Engineer: The target is a bacterial Activator of Hsp90 ATPase homologue 1/2-like C-terminal domain-containing protein.

Target sequence: MSETHAIVVEKGLPYAPETIWRMLTDSALIAKWLMPNDFVASVGHRFTFKTRPMGDWDGVVHCEVLECEPPRLLRYSWKGGADSNPDYGSKLDSEVTFTLAPVEGGTQLRMIHDGFRFPGNAIAFEMMGPGWARIMDRIASLAAEA

Starting binder: MSLYDELKELLKELFGNGDKPVPSEEEFNKIFKKISKLFKKHPEEMVKLMKKAENDEEVKEWFKYYKKEEGLDDDIDLSLFWFEMMAGLLQ

Folding the sequences together gives this model.
Amino acid sequence: MSETHAIVVEKGLPYAPETIWRMLTDSALIAKWLMPNDFVASVGHRFTFKTRPMGDWDGVVHCEVLECEPPRLLRYSWKGGADSNPDYGSKLDSEVTFTLAPVEGGTQLRMIHDGFRFPGNAIAFEMMGPGWARIMDRIASLAAEA
Amino acid sequence: MSLYDELKELLKELFGNGDKPVPSEEEFNKIFKKISKLFKKHPEEMVKLMKKAENDEEVKEWFKYYKKEEGLDDDIDLSLFWFEMMAGLLQ
Repeated sequence: MSETHAIVVEKGLPYAPETIWRMLTDSALIAKWLMPNDFVASVGHRFTFKTRPMGDWDGVVHCEVLECEPPRLLRYSWKGGADSNPDYGSKLDSEVTFTLAPVEGGTQLRMIHDGFRFPGNAIAFEMMGPGWARIMDRIASLAAEA
Repeated sequence: MSLYDELKELLKELFGNGDKPVPSEEEFNKIFKKISKLFKKHPEEMVKLMKKAENDEEVKEWFKYYKKEEGLDDDIDLSLFWFEMMAGLLQ
């Protein structure tokens, strides 16, 4: 069995956890920092992120809310890709977890995207890590504008 | 023609450059499939070259044109754009 790998990005933000929680759970705000979606913060809610179709992939990431403990923990599944796309590796069957820990002067936001299996998901892992870092910066910038 | 030159020509077609309109969704997908084939053939080098492209001033200007034509937020950069595309490619 392939070993799983995780992308971990942390960022200290000078805002209350409730402010950051709204950024993570309001569908319209999520669309600004990530992708169009129909997210609802309710365990068991199935939703999608949608982008342009690419190759054999229809542009849809299938998700389900797995844990939701406002304002400190949000976890959802992240299932994307097509089984029939041999040009780019294995289907991605993963989880995204956000945790918010209060600290002096603000909140420590941590994102963990876990479930990358090598070798099939190795390129995804390498290419998505920098993107997640930019996404965390974008969350911070949009929160400052609110 | 180097592998980077091949990638860069495909990115020019993908984003347009003011002389031509941005590609249709169907055309975009065909260009993307060509990029995906380069990844299959040269996986480790293509990761490095995509990162190189993020700092290429010509590619950044083509992407700026693309963002304007597609109505994308000005602060979206190539790393965010690639994240969205890679989320789908790996799958």

Analyst: All structures and binding effects here are computed, not measured.

Engineer: Binder Asp75 bonds to target Arg134 and Arg138, while Phe83 nestles among target Leu34, Trp78, Met128, Gly131, Trp132 and Ile135. Does Asp75→Trp with Phe83→Gln leave affinity intact?

Analyst: No, predicted affinity drops. Trp75 rests against target Trp33 and Arg138 but cannot form a salt bridge. Gln83 keeps only Met128, Gly131 and Trp132, putting a polar amide in a greasy pocket. Either swap could be responsible.

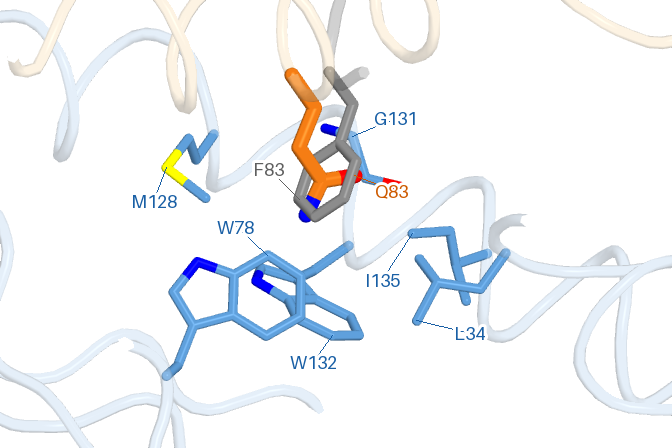
Phe83→Gln near target Leu34, Trp78 and Trp132, with the old side chain gray, the new one orange and target residues blue. Only one of the repeated predictions is pictured each time, with dashes for its possible hydrogen bonds; only those that persist from model to model count as bonds in the text.

Engineer: Binder Phe32, in helix 2, touches target Met54, and Pro43, in helix 3, touches target Ile123. Explain briefly how Phe32→Arg with Pro43→Ser changes binding.

Analyst: The pair erodes predicted binding. Neither new residue can be placed reliably, so blaming the loss of nonpolar surface is only a guess.

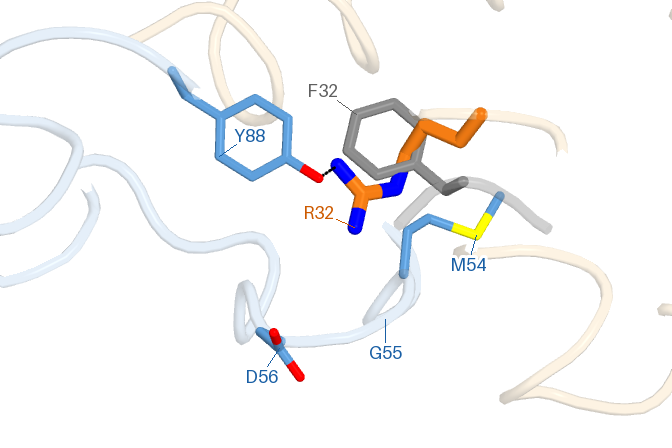
Phe32→Arg near target Met54, Gly55 and Asp56.

Engineer: Asn29, in helix 2, only grazes target Pro53, Met54 and Gly55. If the binder carried Asn29→Asp, would binding get stronger?

Analyst: No, it is expected to stay about the same. Asp29 remains just as peripheral. The pose shifts, with binder Glu25 gaining a hydrogen bond to target Arg52 while Glu70 loses its salt bridge there, so the changes may cancel. The starting design remains the running best.

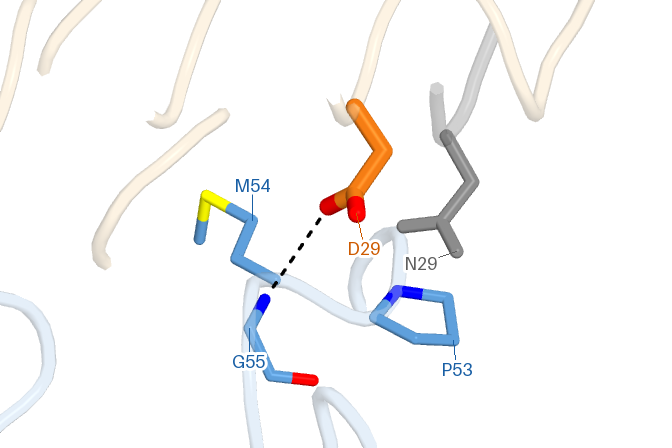
Asn29→Asp beside target Pro53, Met54 and Gly55.

Engineer: Binder Glu44, in helix 3, has no lasting target contact, and Ala87, in helix 5, just brushes target Trp57. Should I expect Glu44→Lys with Ala87→Pro to leave binding intact, or change it?

Analyst: Change it for the better, by prediction, and this candidate becomes the running best. Lys44 only skims target Ile123. Pro87 sits against target Trp57, with a backbone hydrogen bond to Ser90, and binder Asp75 adds a salt bridge to target Arg134. Proline rings suit aromatic faces, which may help, but neither swap can take sole credit.

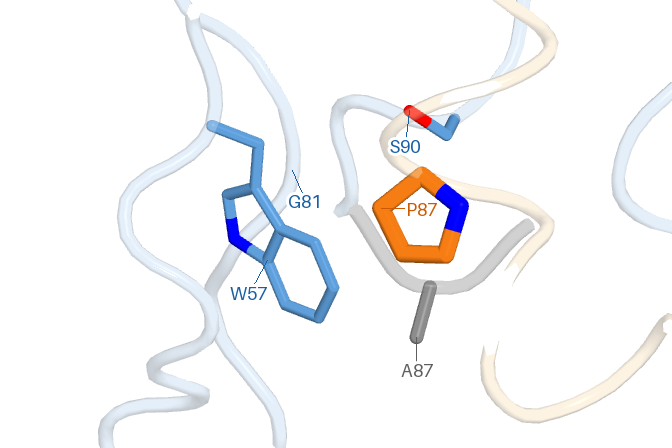
Ala87→Pro near target Trp57, Gly81 and Ser90, with the old binder laid onto the new pose.

Engineer: In helix 5, binder Leu80 lies against target Arg134, Ile135 and Arg138, and Phe83 fills the pocket by target Trp78. Does Leu80→Asp with Phe83→Trp preserve affinity?

Analyst: No, predicted affinity falls sharply, and the placement of both residues is uncertain. Aspartate may suit Ile135 poorly despite the nearby arginines, or tryptophan may overfill the pocket.

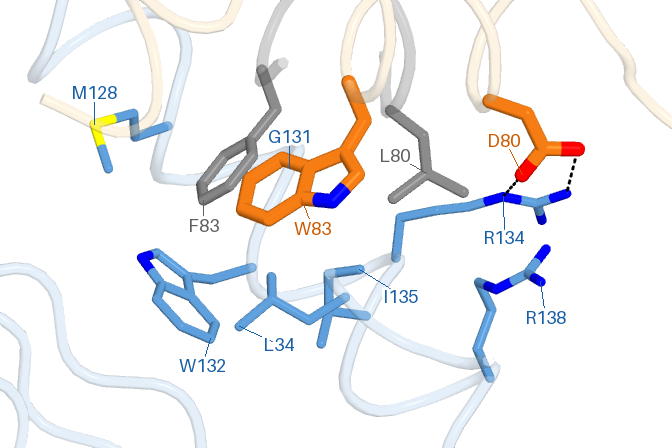
Phe83→Trp and Leu80→Asp near target Leu34, Trp132, Arg134, Ile135 and Arg138.

Engineer: Binder Pro43 now touches target Tyr88 and Ile123, and Leu80 covers target Ile135 and the two arginines. How does Pro43→Ile with Leu80→Tyr change binding?

Analyst: It severely erodes modelled binding. Ile43 keeps proline's partners. Tyr80 keeps Ile135 and hydrogen-bonds to the backbone of target Leu34, but leaves the arginines, and binder Asp75 loses its salt bridge to Arg134. These contacts don't settle which swap costs more.

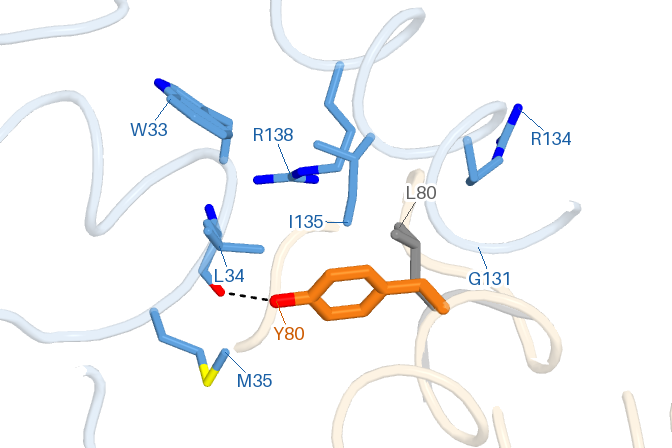
Leu80→Tyr near target Leu34, Arg134, Ile135 and Arg138.

Engineer: Phe83 reaches across its pocket to target Leu34 and Trp78. If the binder carried Phe83→Leu alone, would binding strengthen?

Analyst: No, it is predicted to weaken instead. Leu83 still meets target Met128, Gly131, Trp132 and Ile135, but misses Leu34 and Trp78. Being hydrophobic seems insufficient without the reach of the phenyl ring.

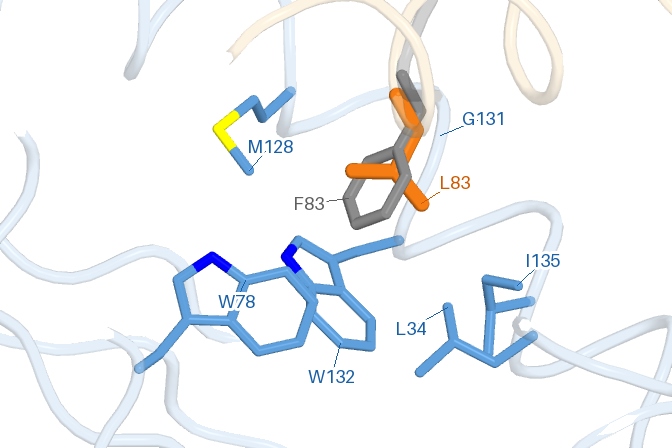
Phe83→Leu among target Leu34, Trp78, Met128, Trp132 and Ile135.

Engineer: Back to binder Leu80, against target Arg134, Ile135 and Arg138. Should I expect Leu80→Tyr by itself to change binding?

Analyst: Predicted binding stays roughly intact, and the running best is unchanged. Tyr80 again touches Ile135 and bonds to target Leu34's backbone, perhaps offsetting the lost arginine packing. That suggests the earlier pair suffered from Ile43, alone or in combination with the tyrosine.

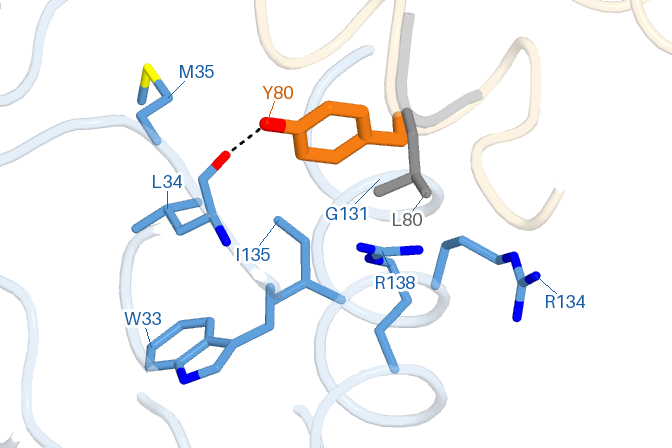
Leu80→Tyr alone, near target Leu34, Ile135 and Arg138.

Engineer: Does Leu80→Asn, at that same binder position over target Ile135, leave affinity intact?

Analyst: No, computed affinity drops steeply. Asn80 hardly reaches target Gly131 and Arg134 and loses Ile135, while binder Asp75's salt bridge to Arg134 disappears. Leucine and tyrosine both cover Ile135, so a sizeable nonpolar surface probably matters here.

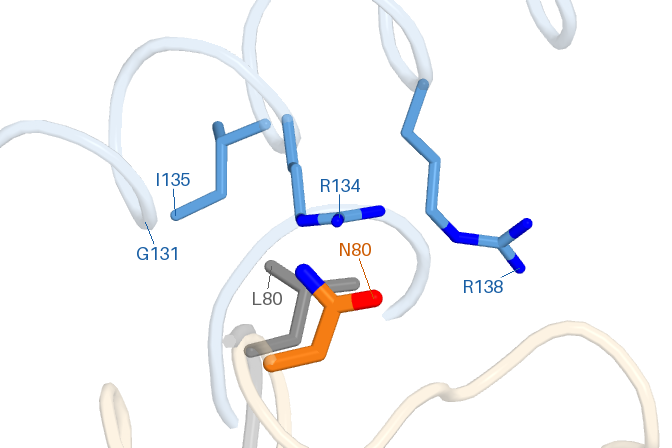
Leu80→Asn near target Gly131, Arg134, Ile135 and Arg138.

Engineer: Binder Phe28, in helix 2, leans on target Arg52 and Met54. Explain what Phe28→Ser does to binding.

Analyst: It weakens binding in the model. Ser28 makes no persistent target contact, and binder Phe39 loses target Met127. Serine is probably too short to replace the ring against those long side chains.

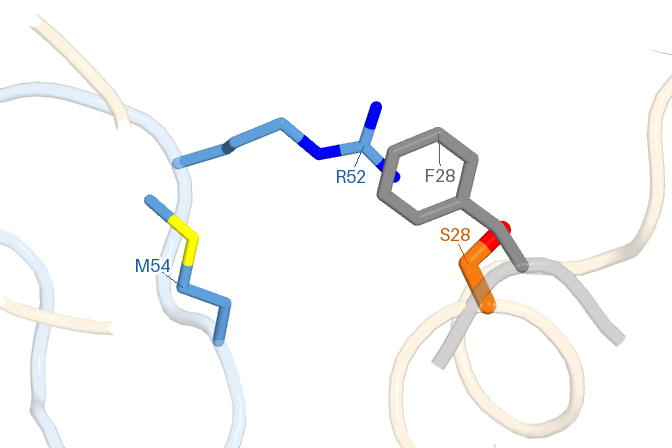
Phe28→Ser near target Arg52 and Met54.

Engineer: Ser79, in helix 5, sits against target Pro130. If the binder carried Ser79→Trp, would binding get stronger?

Analyst: No, it is expected to get much weaker. Trp79 touches target Met127, Pro130 and Arg134 and hydrogen-bonds to Met127's backbone. However, binder Asp75 loses its bonds to Arg134, and Phe83 loses target Trp78. The bulky ring may wedge more valuable contacts apart.

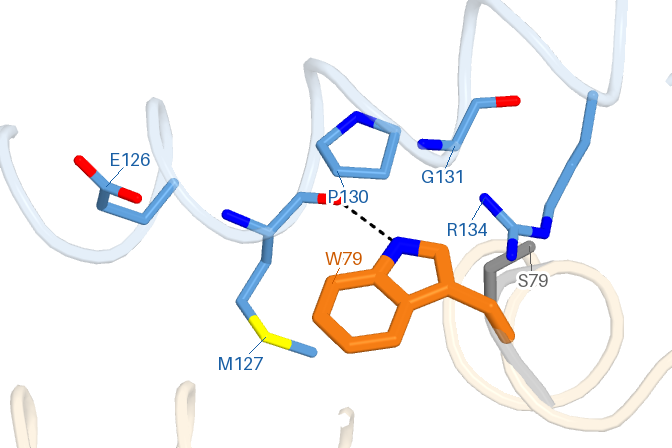
Ser79→Trp near target Met127, Pro130 and Arg134.

Engineer: Binder Phe32 touches target Met54, and Leu90, in the tail, touches target Gly89, Ser90, Ile123 and Ala124. Should I expect Phe32→Val with Leu90→Pro to change binding?

Analyst: Yes, for the worse, as predicted. Val32 keeps Met54 and adds Gly55. Pro90 trades leucine's partners for target Tyr88, and binder Gln91 loses target Gly55 and Asp56. The disturbed tail is a plausible cause, though valine may contribute.

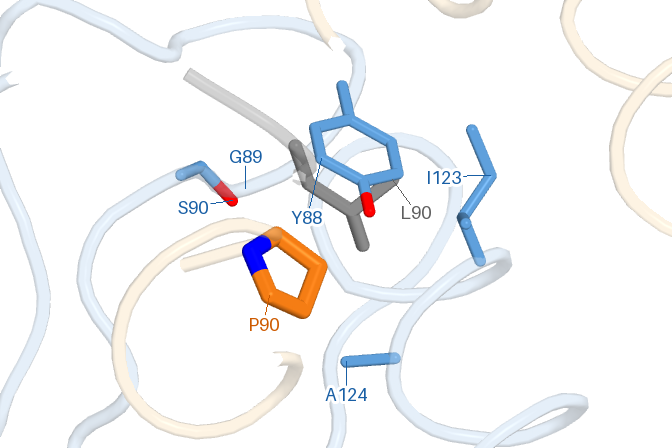
Leu90→Pro near target Tyr88, Ser90, Ile123 and Ala124.

Engineer: Binder Pro43 rests on target Tyr88 and Ile123. Does Pro43→Thr leave affinity intact?

Analyst: No, predicted affinity declines. Thr43 keeps Ile123 but loses Tyr88. Since the isoleucine candidate kept both and still fared badly, proline's rigid backbone may matter more than its particular contacts.

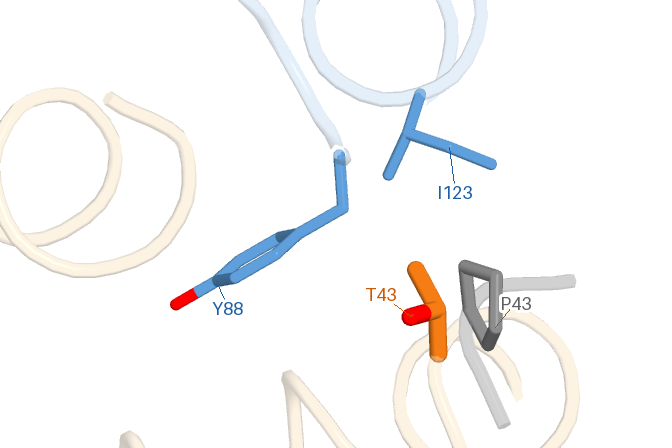
Pro43→Thr beside target Tyr88 and Ile123.

Engineer: Binder Pro87 lies on target Trp57 and has a backbone hydrogen bond to Ser90. How does Pro87→Gly change binding?

Analyst: It erodes computed binding. Gly87 scarcely meets Trp57, and the hydrogen bond goes. Glycine removes the ring and loosens the backbone, so this supports a role for proline in the earlier gain.

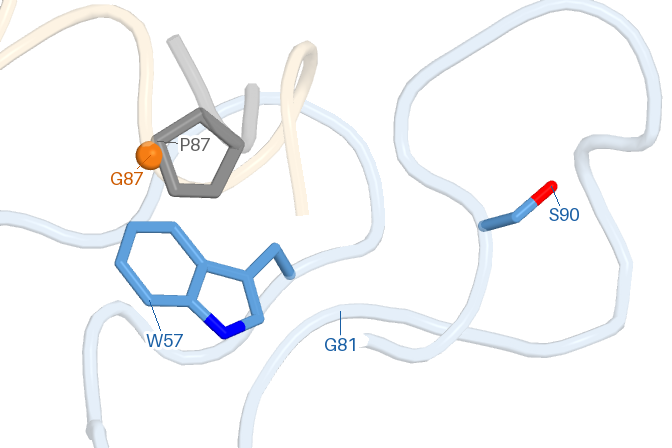
Pro87→Gly near target Trp57, Gly81 and Ser90.

Engineer: Lys44 only skims target Ile123, while Pro87 engages target Trp57 and Ser90. If the binder carried Lys44→Asp with Pro87→Tyr, would binding strengthen?

Analyst: No, the prediction is weaker binding. Asp44 has no stable contact. Tyr87 reaches target Trp57, Val61, Trp78, Gly80 and Met128, hydrogen-bonding to Gly80's backbone. But the pose shifts, and binder Phe39, Pro43 and Val47 each lose a contact. Tyrosine's bulk may displace the binder, though the charge reversal could also matter.

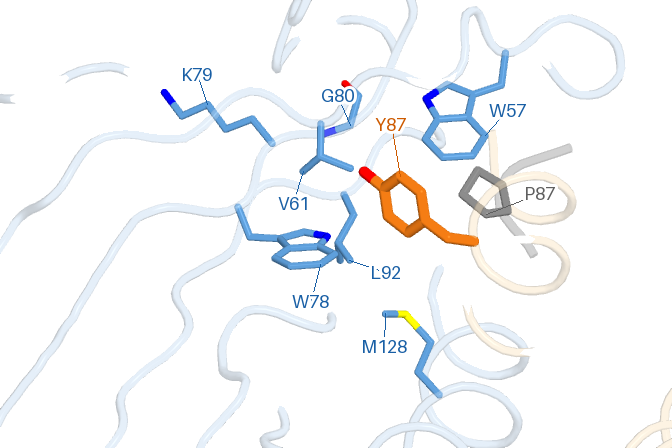
Pro87→Tyr among target Trp57, Val61, Trp78, Gly80 and Met128.

Engineer: Binder Phe28 touches target Arg52 and Met54, and Pro43 touches target Tyr88 and Ile123. Should I expect Phe28→Tyr with Pro43→Phe to leave binding intact?

Analyst: No, modelled binding gets far worse. Tyr28 keeps only Arg52, Phe43 keeps only Ile123, and binder Val47 loses Ile123. This fits a preference for proline at 43, although Tyr28 may share the blame.

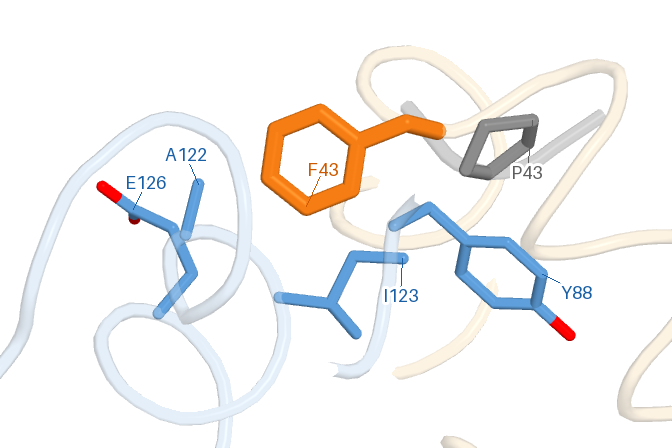
Pro43→Phe near target Tyr88, Ile123 and Glu126.

Engineer: Binder Phe32 rests against target Met54. Does Phe32→Leu leave affinity intact?

Analyst: No, predicted affinity actually increases, making this the running best. Leu32 only brushes Met54, and binder Pro43 loses target Tyr88, so the contacts don't explain the gain. Leucine might simply fit the binder's own helix better.

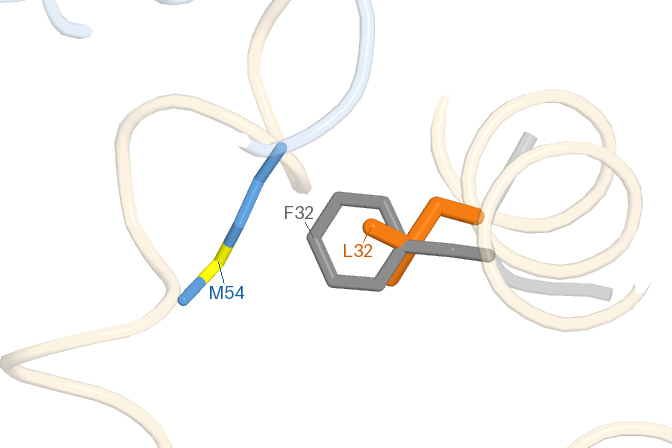
Phe32→Leu beside target Met54.

Engineer: Which design is best overall?

Analyst: The one carrying Phe32→Leu, Glu44→Lys and Ala87→Pro. It is predicted to bind far better than the start, with a confidently modelled interface.

Final binder: MSLYDELKELLKELFGNGDKPVPSEEEFNKILKKISKLFKKHPKEMVKLMKKAENDEEVKEWFKYYKKEEGLDDDIDLSLFWFEMMPGLLQ

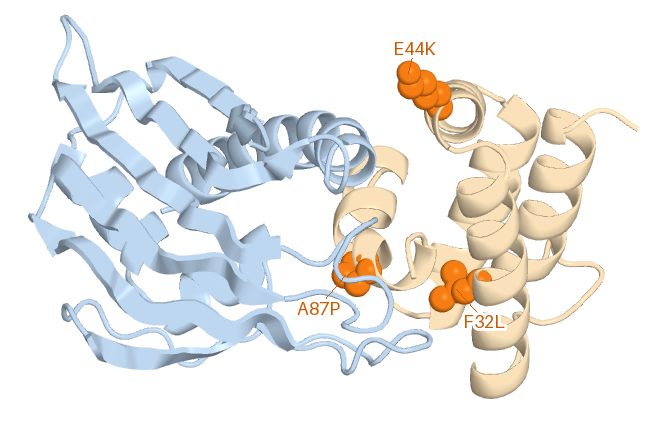
The final complex, with the target pale blue, the binder pale orange and side chains that differ from the start as orange spheres.

Engineer: What does this target want from a binder?

Analyst: The predictions favor a largely nonpolar helix 5. That means phenylalanine at binder position 83 to reach target Leu34 and Trp78, leucine or tyrosine at 80 over target Ile135, a small residue at 79 against target Pro130, and proline at 87 on target Trp57.

Around that core, they favor keeping binder Pro43 and Leu90 against target Ile123, phenylalanine at 28 and leucine at 32. Binder Asp73, Asp75 and Asp77 supply negative charge for target Arg134 and Arg138, though none is swapped alone.

They argue against small polar residues at 28 or 80, shrinking Phe83, replacing either proline, and adding bulk at 79 that gains local contacts while disturbing the neighbouring ones.